A lone tryptophan lay within the helical site that this antibody Fv was modelled to bind on a bacterial DUF4351 domain-containing protein. All structures and outcomes here were predicted rather than measured, and real binding may differ.

Target sequence: MNMERAAMRGRLAEAQDQRAKLTLKGEGLCTAIRQGLNTALTPFSEMEIPQVAQQTDELVMTWAEVAKIDGDIARLERELK

Starting Fv: VH: QVQLVQSGAEVKKPGASVKVSCKGSGYTPTKDQIHWVRQAPGQRLEWIGEIAGENGETKYNQKFKGRVTLTVDISASTAYMELSSLRSEDTAVYYCARSYGKVSHLVGLDIWGQGTLVTVSS VL: DVVMTQSPLSLPVTPGEPASISCRSSQSLLLSKNYSALNWYLQKPGQSPQLLIYGASKRDSGVPDRFSGSGSGTDFTLKISRVEAEDVGVYYCMQSLHYPLTFGQGTKVEIK

Predicted structure:
């Protein structure tokens, strides 16, 4: 086995694992934001809007990390074909 | 290795057009956004525009309005930049660069072509 | 257009010593409280630009940890903790929140 290709497969596996963790985090944030904005549960005047804003800030960061990792994964997969 | 390989240097006269190609080695650009950036001698980098490989949608720097056309040939894995009505101040190295995915310019341009020198002189 | 202003424009350094480059934007680059759309590139002599930092502070894959970015909104800093010979070149900040995308003037880092 080529040692450089084995190293690339290791980096791909690490990137895929990190992507899976970030995706779970992002999906959890999406669920929390939907619940925080649910008018069937909470009148608008009683919503925790500052908390939803903080969760959205974290969602943007999580999205950016996944976008970058997706580009890295696509590059590694093409190199390993 | 994933690479963007650009066409060779061009020498043009004022008023002519130039078409620079940017080929994705080892992949198709259907999920990429391809950006074009130029660098005149001793000057800062200047963004020209972008084209989405998926659907051919473009955005242009208004500085080049009416003079630049970006296209993509998906079957050839090649993006093109055509600049018309050339002037001496268009002398520059022209780069293609990619970002992966929609709105991905927000996370940077991570693969760059080698650059294409375009010289415009009378 | 968003104006990006770098300081200094020329930065002679001694190998092994730190370097710091400032970048200021004429408009906020906040996509969110936690994400500024500010990138750093290095253009080594005779080469294409290469991405170093995205999101103001996040290293691209393969970038050595001696490079760090900081700042938010309009004021940003790139630091090299211990400059090496291969770090010479022109460093550019670029904002990617507002169209057209715009770059700073560049900071030429060279060994004195």
């Amino acid at each position: 086995m080529n040692m450089e290709r084995a190293a690339m497969r290791g980096r791909l596996a690490e990137a895929q694992d990190q992507r899976a963790k970030l995706t779970l985090k992002g999906e959890g944030l999406c669920t929390a934001i939907r619940q925080g904005l649910n008018t069937a549960l909470t009148p608008f005047s009683e919503m925790e809007i500052p908390q939803v804003a903080q969760q959205t800030d974290e969602l943007v960061m999580t999205w950016a990390e996944v976008a970058k990792i997706d580009g890295d994964i696509a590059r590694l997969e093409r190199e390993l074909k | 290795q994933v690479q963007l390989v650009q066409s060779g240097a061009e020498v043009k006269k004022p008023g002519a057009s130039v078409k620079v190609s940017c080929k994705g080695s080892g992949y198709t650009p259907t999920k990429d956004q391809i950006h074009w950036v130029r660098q005149a001698p001793g000057q800062r980098l200047e963004w020209i525009g972008e084209i989405a490989g998926e659907n051919g949608e473009t955005k242009y720097n208004q500085k080049f309005k009416g003079r630049v056309t970006l296209t993509v040939d998906i079957s050839a894995s090649t993006a093109y930049m055509e600049l018309s009505s050339l002037r001496s101040e268009d002398t520059a190295v022209y780069y293609c660069a990619r970002s992966y995915g929609k709105v991905s310019h927000l996370v940077g341009l991570d693969i760059w072509g080698q650059g294409t020198l375009v010289t415009v002189s009378s | 257009d968003v104006v990006m202003t770098q300081s200094p424009l020329s930065l002679p350094v001694t190998p092994g010593e730190p370097a710091s480059i400032s970048c200021r934007s004429s408009q906020s680059l906040l996509l969110s409280k936690n994400y500024s759309a500010l990138n750093w590139y290095l253009q080594k002599p005779g080469q294409s630009p290469q991405l170093l930092i995205y999101g103001a502070s996040k290293r691209d894959s393969g970038v050595p940890d001696r490079f760090s970015g900081s700042g938010s909104g309009t004021d940003f800093t790139l630091k090299i903790s211990r400059v090496e010979a291969e770090d010479v070149g022109v460093y550019y900040c670029m904002q990617s929140l507002h169209y057209p995308l715009t770059f700073g003037q560049g900071t030429k880092v060279e060994i004195k």

Binder residues carry H: or L: for the heavy or light chain, and target residues have no prefix. Numbering is sequential along each chain. Initially, CDR-L1 lay against D57 and V60, while CDR-H3 covered W63 and the helical turns beyond it. The starting design served as the first running best.

Step 1, L:Y35I/L:K58M, replaced a tyrosine resting on V60 and A64 and a lysine that touched M61 and formed a salt bridge with E65. Of the two designs, the running best was the better predicted binder. The variant could not be placed reliably, and the loss of the ring, the charge or both may have been responsible.

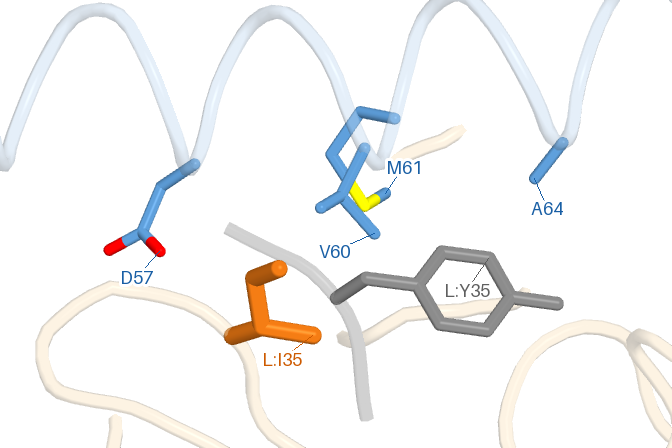
L:Y35I is shown with D57, V60, M61 and A64, with the old side chain gray, the new one orange and target residues blue. Only one of the repeated predictions is pictured each time, with dashes for its possible hydrogen bonds; the text goes by what most predictions agree on, which may be fewer bonds.

Step 2, L:K33N, changed a CDR-L1 lysine that lay against D57 and hydrogen-bonded to it through the backbone. Engagement was predicted to be impaired. No dependable pose emerged, but removing a positive charge near an aspartate was a plausible cost.

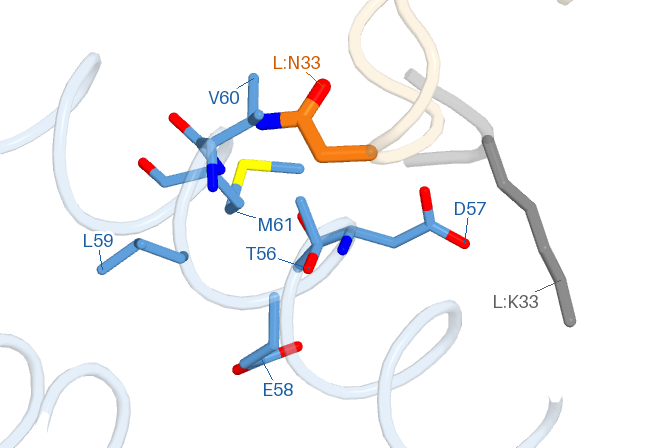
L:K33N is overlaid on the earlier pose beside T56 through M61.

Step 3, H:D32I/H:Y100E, altered an aspartate that grazed R78 and a tyrosine covering D70, G71 and A74. The prediction classed the pair as affinity-reducing, with an uncertain binding mode. Glutamate might have repelled D70, and isoleucine offered R78 no countercharge, although these effects were not separated.

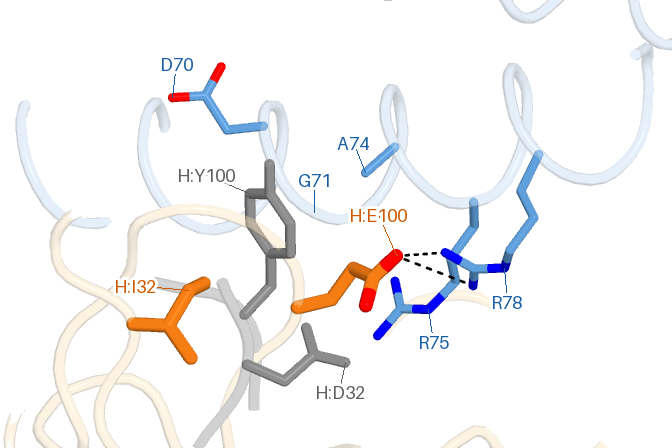
H:D32I/H:Y100E is shown with D70, G71, A74, R75 and R78.

Step 4, L:K33R, returned to the lysine beside D57. The modelled grip was no tighter or looser than before, and lysine was retained. Arginine kept both the packing and the backbone hydrogen bond and added a salt bridge to D57, suggesting that either long, basic side chain sufficed.

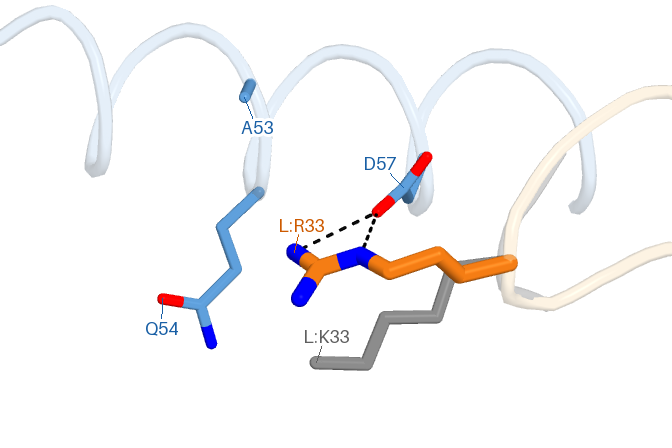
L:K33R is shown with A53, Q54 and D57.

Step 5, L:S32Y/L:N34M, replaced a serine touching D57 and V60 and an asparagine touching D57. This variant was predicted to bind less tightly than the running best. Its placement was unresolved; either larger, less polar side chain may have fitted poorly around the aspartate.

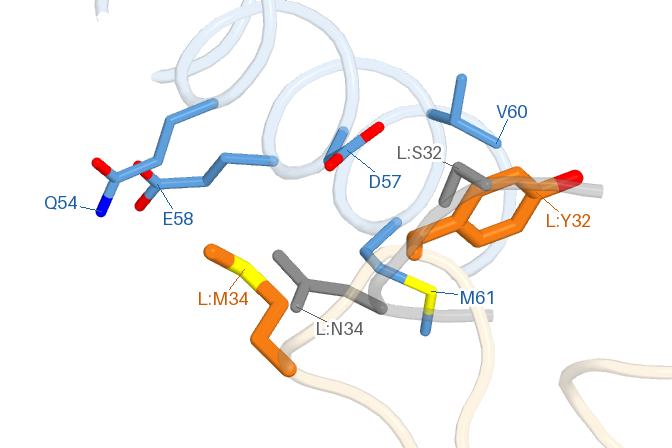
L:S32Y/L:N34M is shown with Q54, D57, E58, V60 and M61.

Step 6, H:V107S, changed the CDR-H3 valine seated against A64, A67 and K68. In the model, it left the Fv worse at binding, with no well-defined pose. Serine probably offered too little nonpolar surface to the alanines and the lysine's aliphatic stem.

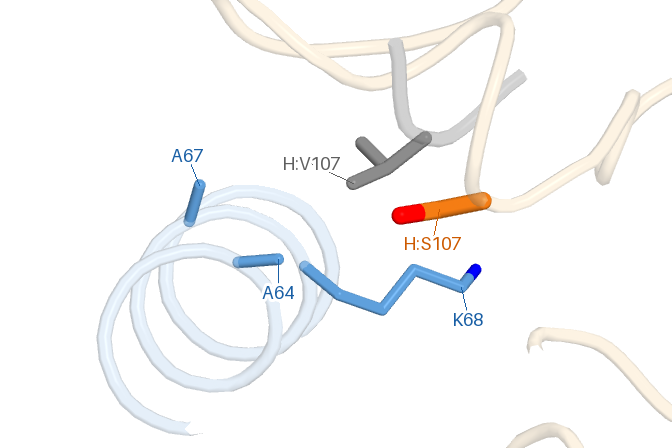
H:V107S is shown with A64, A67 and K68.

Step 7, L:K33S, shortened the lysine that contacted D57. Between this variant and the running best, the prediction favored the running best. New contacts could not be assigned, but the result again suggested a need for length or positive charge.

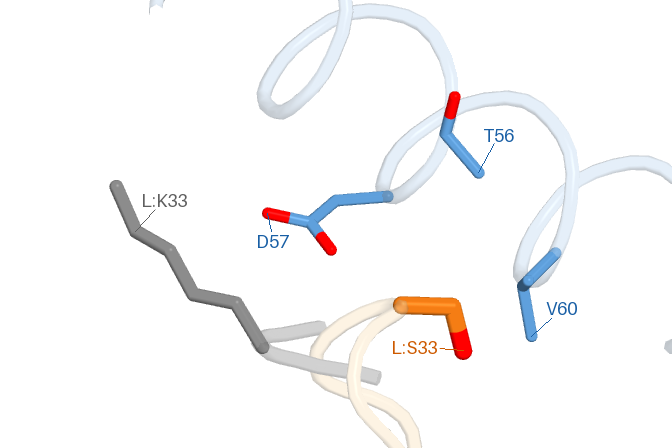
L:K33S is overlaid on the earlier pose beside T56, D57 and V60.

Step 8, H:V107F, put a ring in place of the valine facing A64, A67 and K68. Engagement was expected to suffer. No reliable complex was obtained, perhaps because phenylalanine was too bulky. Taken with the serine result, this pointed to a compact hydrophobic side chain.

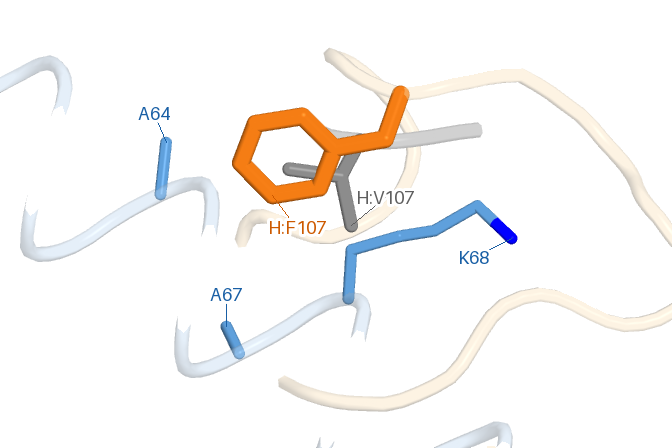
H:V107F is shown with A64, A67 and K68.

Step 9, H:L106Q/L:K33Y, exchanged a leucine lying on W63 and the lysine beside D57. The computed classification was affinity-reducing, and the pose was uncertain. Poorer hydrophobic cover for the tryptophan or loss of the basic residue could each have contributed.

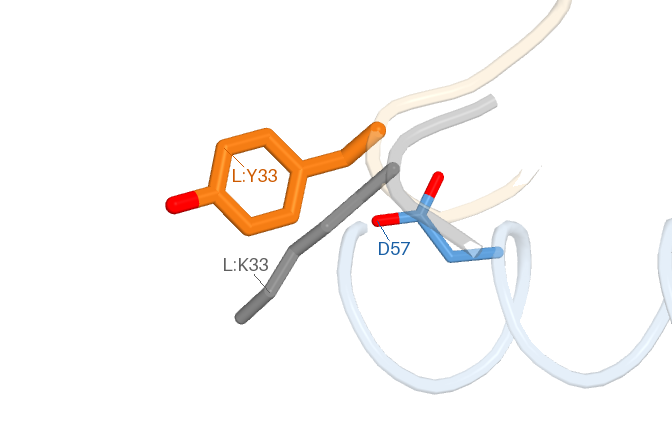
L:K33Y is shown with D57.

Step 10, L:N34S, trimmed the asparagine resting against D57. The predicted grip was tighter than before, and the variant became the running best. Serine hydrogen-bonded to D57 through both backbone and side chain and touched M61. Elsewhere, L:S32 gained a hydrogen bond to D57 and H:D32 a salt bridge to R78, while L:K33 lost its packing against D57 and L:K58 left M61 and E65. A small hydroxyl residue probably let the loop settle more favorably around the carboxylate.

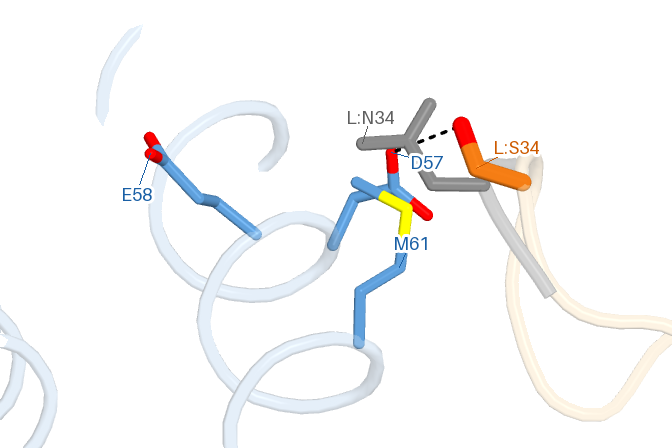
L:N34S is shown with D57, E58 and M61.

Step 11, H:Y27F, removed the hydroxyl from a CDR-H1 tyrosine in marginal contact with R78 and K81. The variant was predicted to bind about as tightly as the running best and was not carried forward. Phenylalanine still brushed R78, so the hydroxyl appeared to matter little.

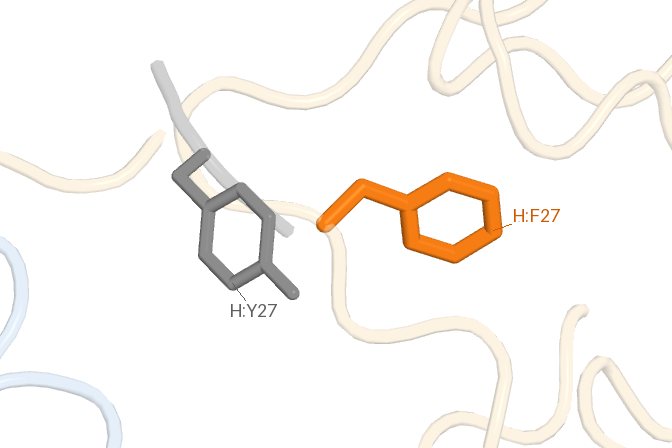
H:Y27F is shown with the old binder overlaid on the new pose and no target residue near enough to draw.

Step 12, L:S34T, added a methyl group to the serine that bonded to D57 and touched M61. In the model, this left the Fv a poorer binder. Threonine made only a hydrogen bond to the backbone of D57, and L:S32 lost its bond to that residue. Packing gained by L:K33 on D57, and by L:Y35 and L:K58 on M61, did not compensate. The branch probably disturbed the loop's hydrogen-bond geometry.

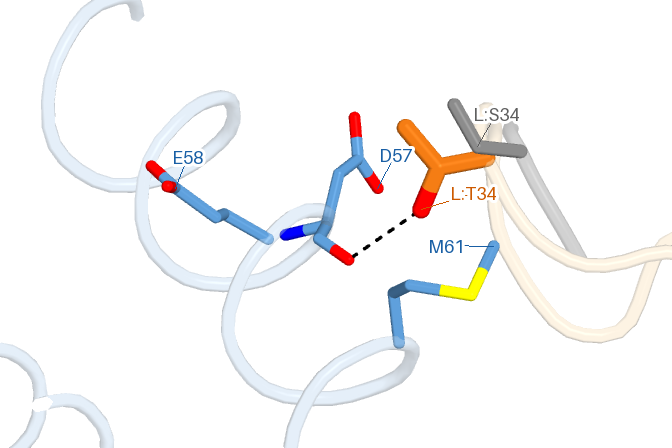
L:S34T is shown with D57, E58 and M61.

Step 13, H:D32W, replaced the aspartate now paired with R78. Of the two designs, the running best was by far the better predicted binder. Tryptophan found no steady contact, and H:R98 lost its hydrogen bond to the G71 backbone as well as its proximity to R78. The aspartate may have both held R78 and offset the repulsion between these arginines.

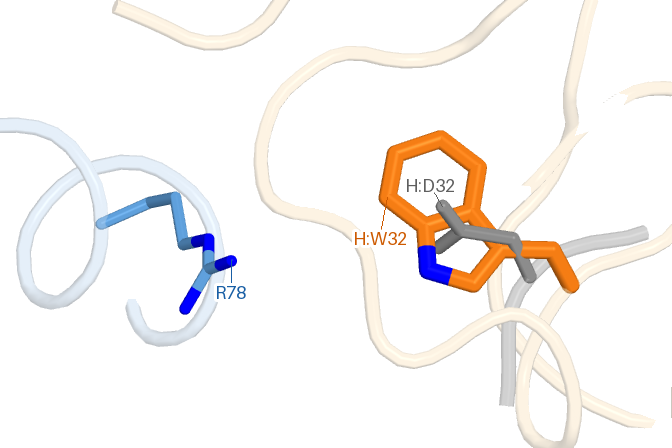
H:D32W is shown with R78.

Step 14, H:L106K, introduced a charge where leucine lay on W63. Engagement was predicted to be severely impaired, and no trustworthy pose resulted. Although lysine can interact with aromatic rings, shielding its charge from water here probably cost more than it returned.

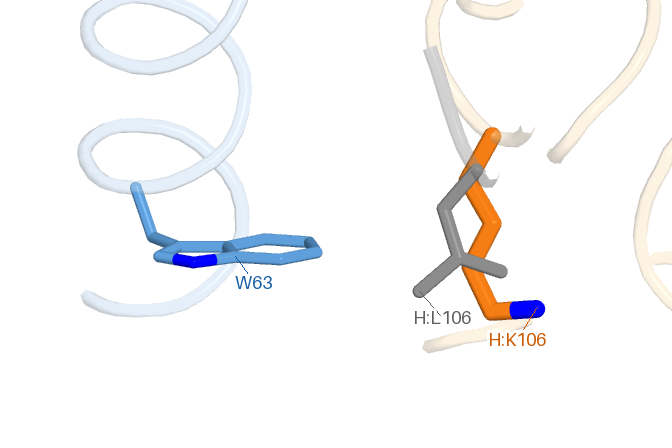
H:L106K is shown with W63.

Step 15, L:S34Y, enlarged the serine contacting D57 and M61. The prediction classed it as strongly affinity-reducing. The geometry was unresolved, but a phenol ring seemed unlikely to fit where even threonine had been disfavored.

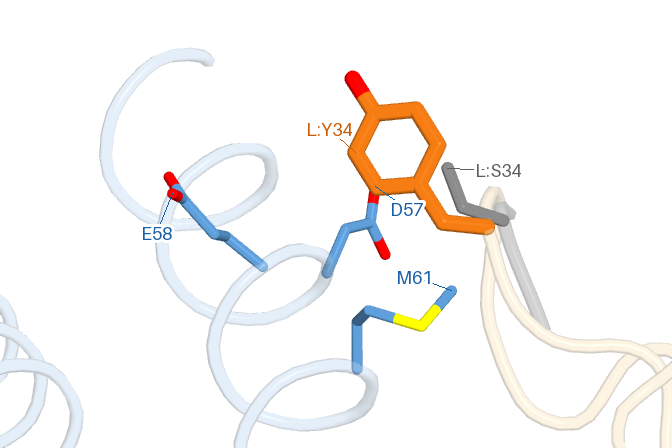
L:S34Y is shown with D57, E58 and M61.

Step 16, L:Y35N, replaced the tyrosine spanning V60 and A64. The modelled grip was far looser than before. The Fv had no settled placement, and a short polar amide was presumably a poor match for this nonpolar patch.

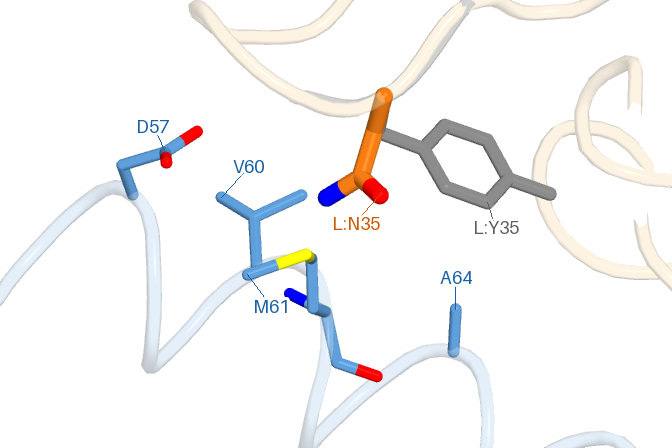
L:Y35N is overlaid on the earlier pose beside D57, V60, M61 and A64.

Step 17, H:P29F, changed a CDR-H1 proline that only skimmed R78. The variant was predicted to bind more tightly than the running best and took its place. Phenylalanine also scarcely reached R78, but neighboring H:T30 gained a hydrogen bond to it. The benefit was probably indirect, with removal of proline allowing the loop to adjust.

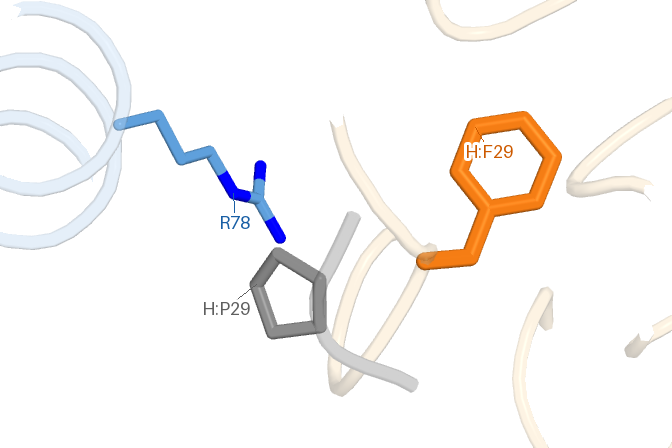
H:P29F is shown with R78.

Step 18, H:V103Y/L:Y35F, changed a valine on W63 and the tyrosine on V60 and A64. In the model, the pair left the Fv better at binding, and both substitutions were kept. Each new ring retained its predecessor's partners, while H:Q3 gained contact with R75 and H:V107 lost contact with A67. Broader cover of W63 or a less polar ring over V60 could have helped, but neither was tested alone.

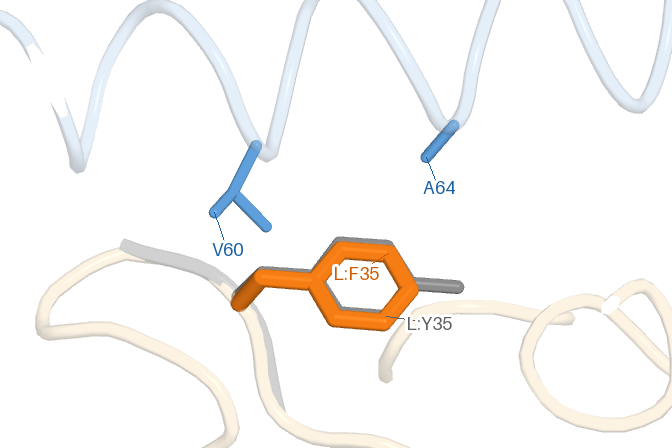
L:Y35F is shown with V60 and A64.

The overall best design carried H:P29F/H:V103Y/L:N34S/L:Y35F. It was predicted to bind far better than the start, with a confidently modelled interface.

Final Fv: VH: QVQLVQSGAEVKKPGASVKVSCKGSGYTFTKDQIHWVRQAPGQRLEWIGEIAGENGETKYNQKFKGRVTLTVDISASTAYMELSSLRSEDTAVYYCARSYGKYSHLVGLDIWGQGTLVTVSS VL: DVVMTQSPLSLPVTPGEPASISCRSSQSLLLSKSFSALNWYLQKPGQSPQLLIYGASKRDSGVPDRFSGSGSGTDFTLKISRVEAEDVGVYYCMQSLHYPLTFGQGTKVEIK

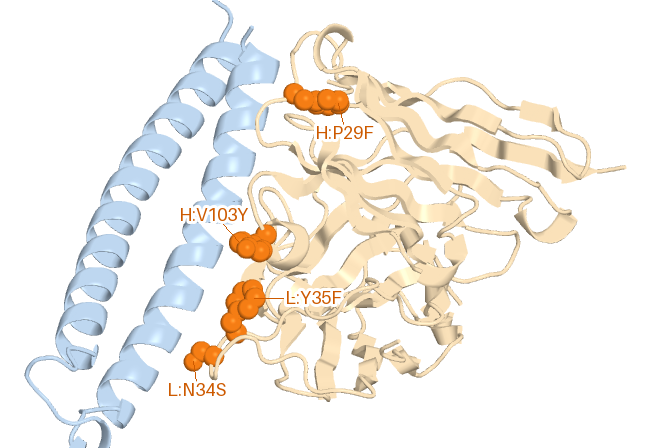
The final complex is shown with the target pale blue, the binder pale orange and side chains differing from the start as orange spheres.

Overall, the predictions favored a hydrophobic center flanked by polar anchors. In the center, they preferred leucine at H:106 against W63, a compact valine at H:107 against A64 and K68, and an aromatic ring at L:35 over V60 and A64. Tyrosine at H:103, also on W63, was supported only together with phenylalanine at L:35. H:Y100 covered D70, G71 and A74, although it was never varied alone.

At one end, D57 was best served by small hydrogen-bond donors, most clearly serine at L:34 alongside L:S32, with lysine or arginine at L:33. At the other, R78 was best met by aspartate at H:32 and a hydrogen bond from H:T30, which appeared when phenylalanine replaced proline at H:29. The predictions argued against polar or charged replacements at H:106, a small polar residue at L:35 or H:107, bulk at H:107 or H:32, branching or bulk at L:34, and loss of the basic side chain at L:33.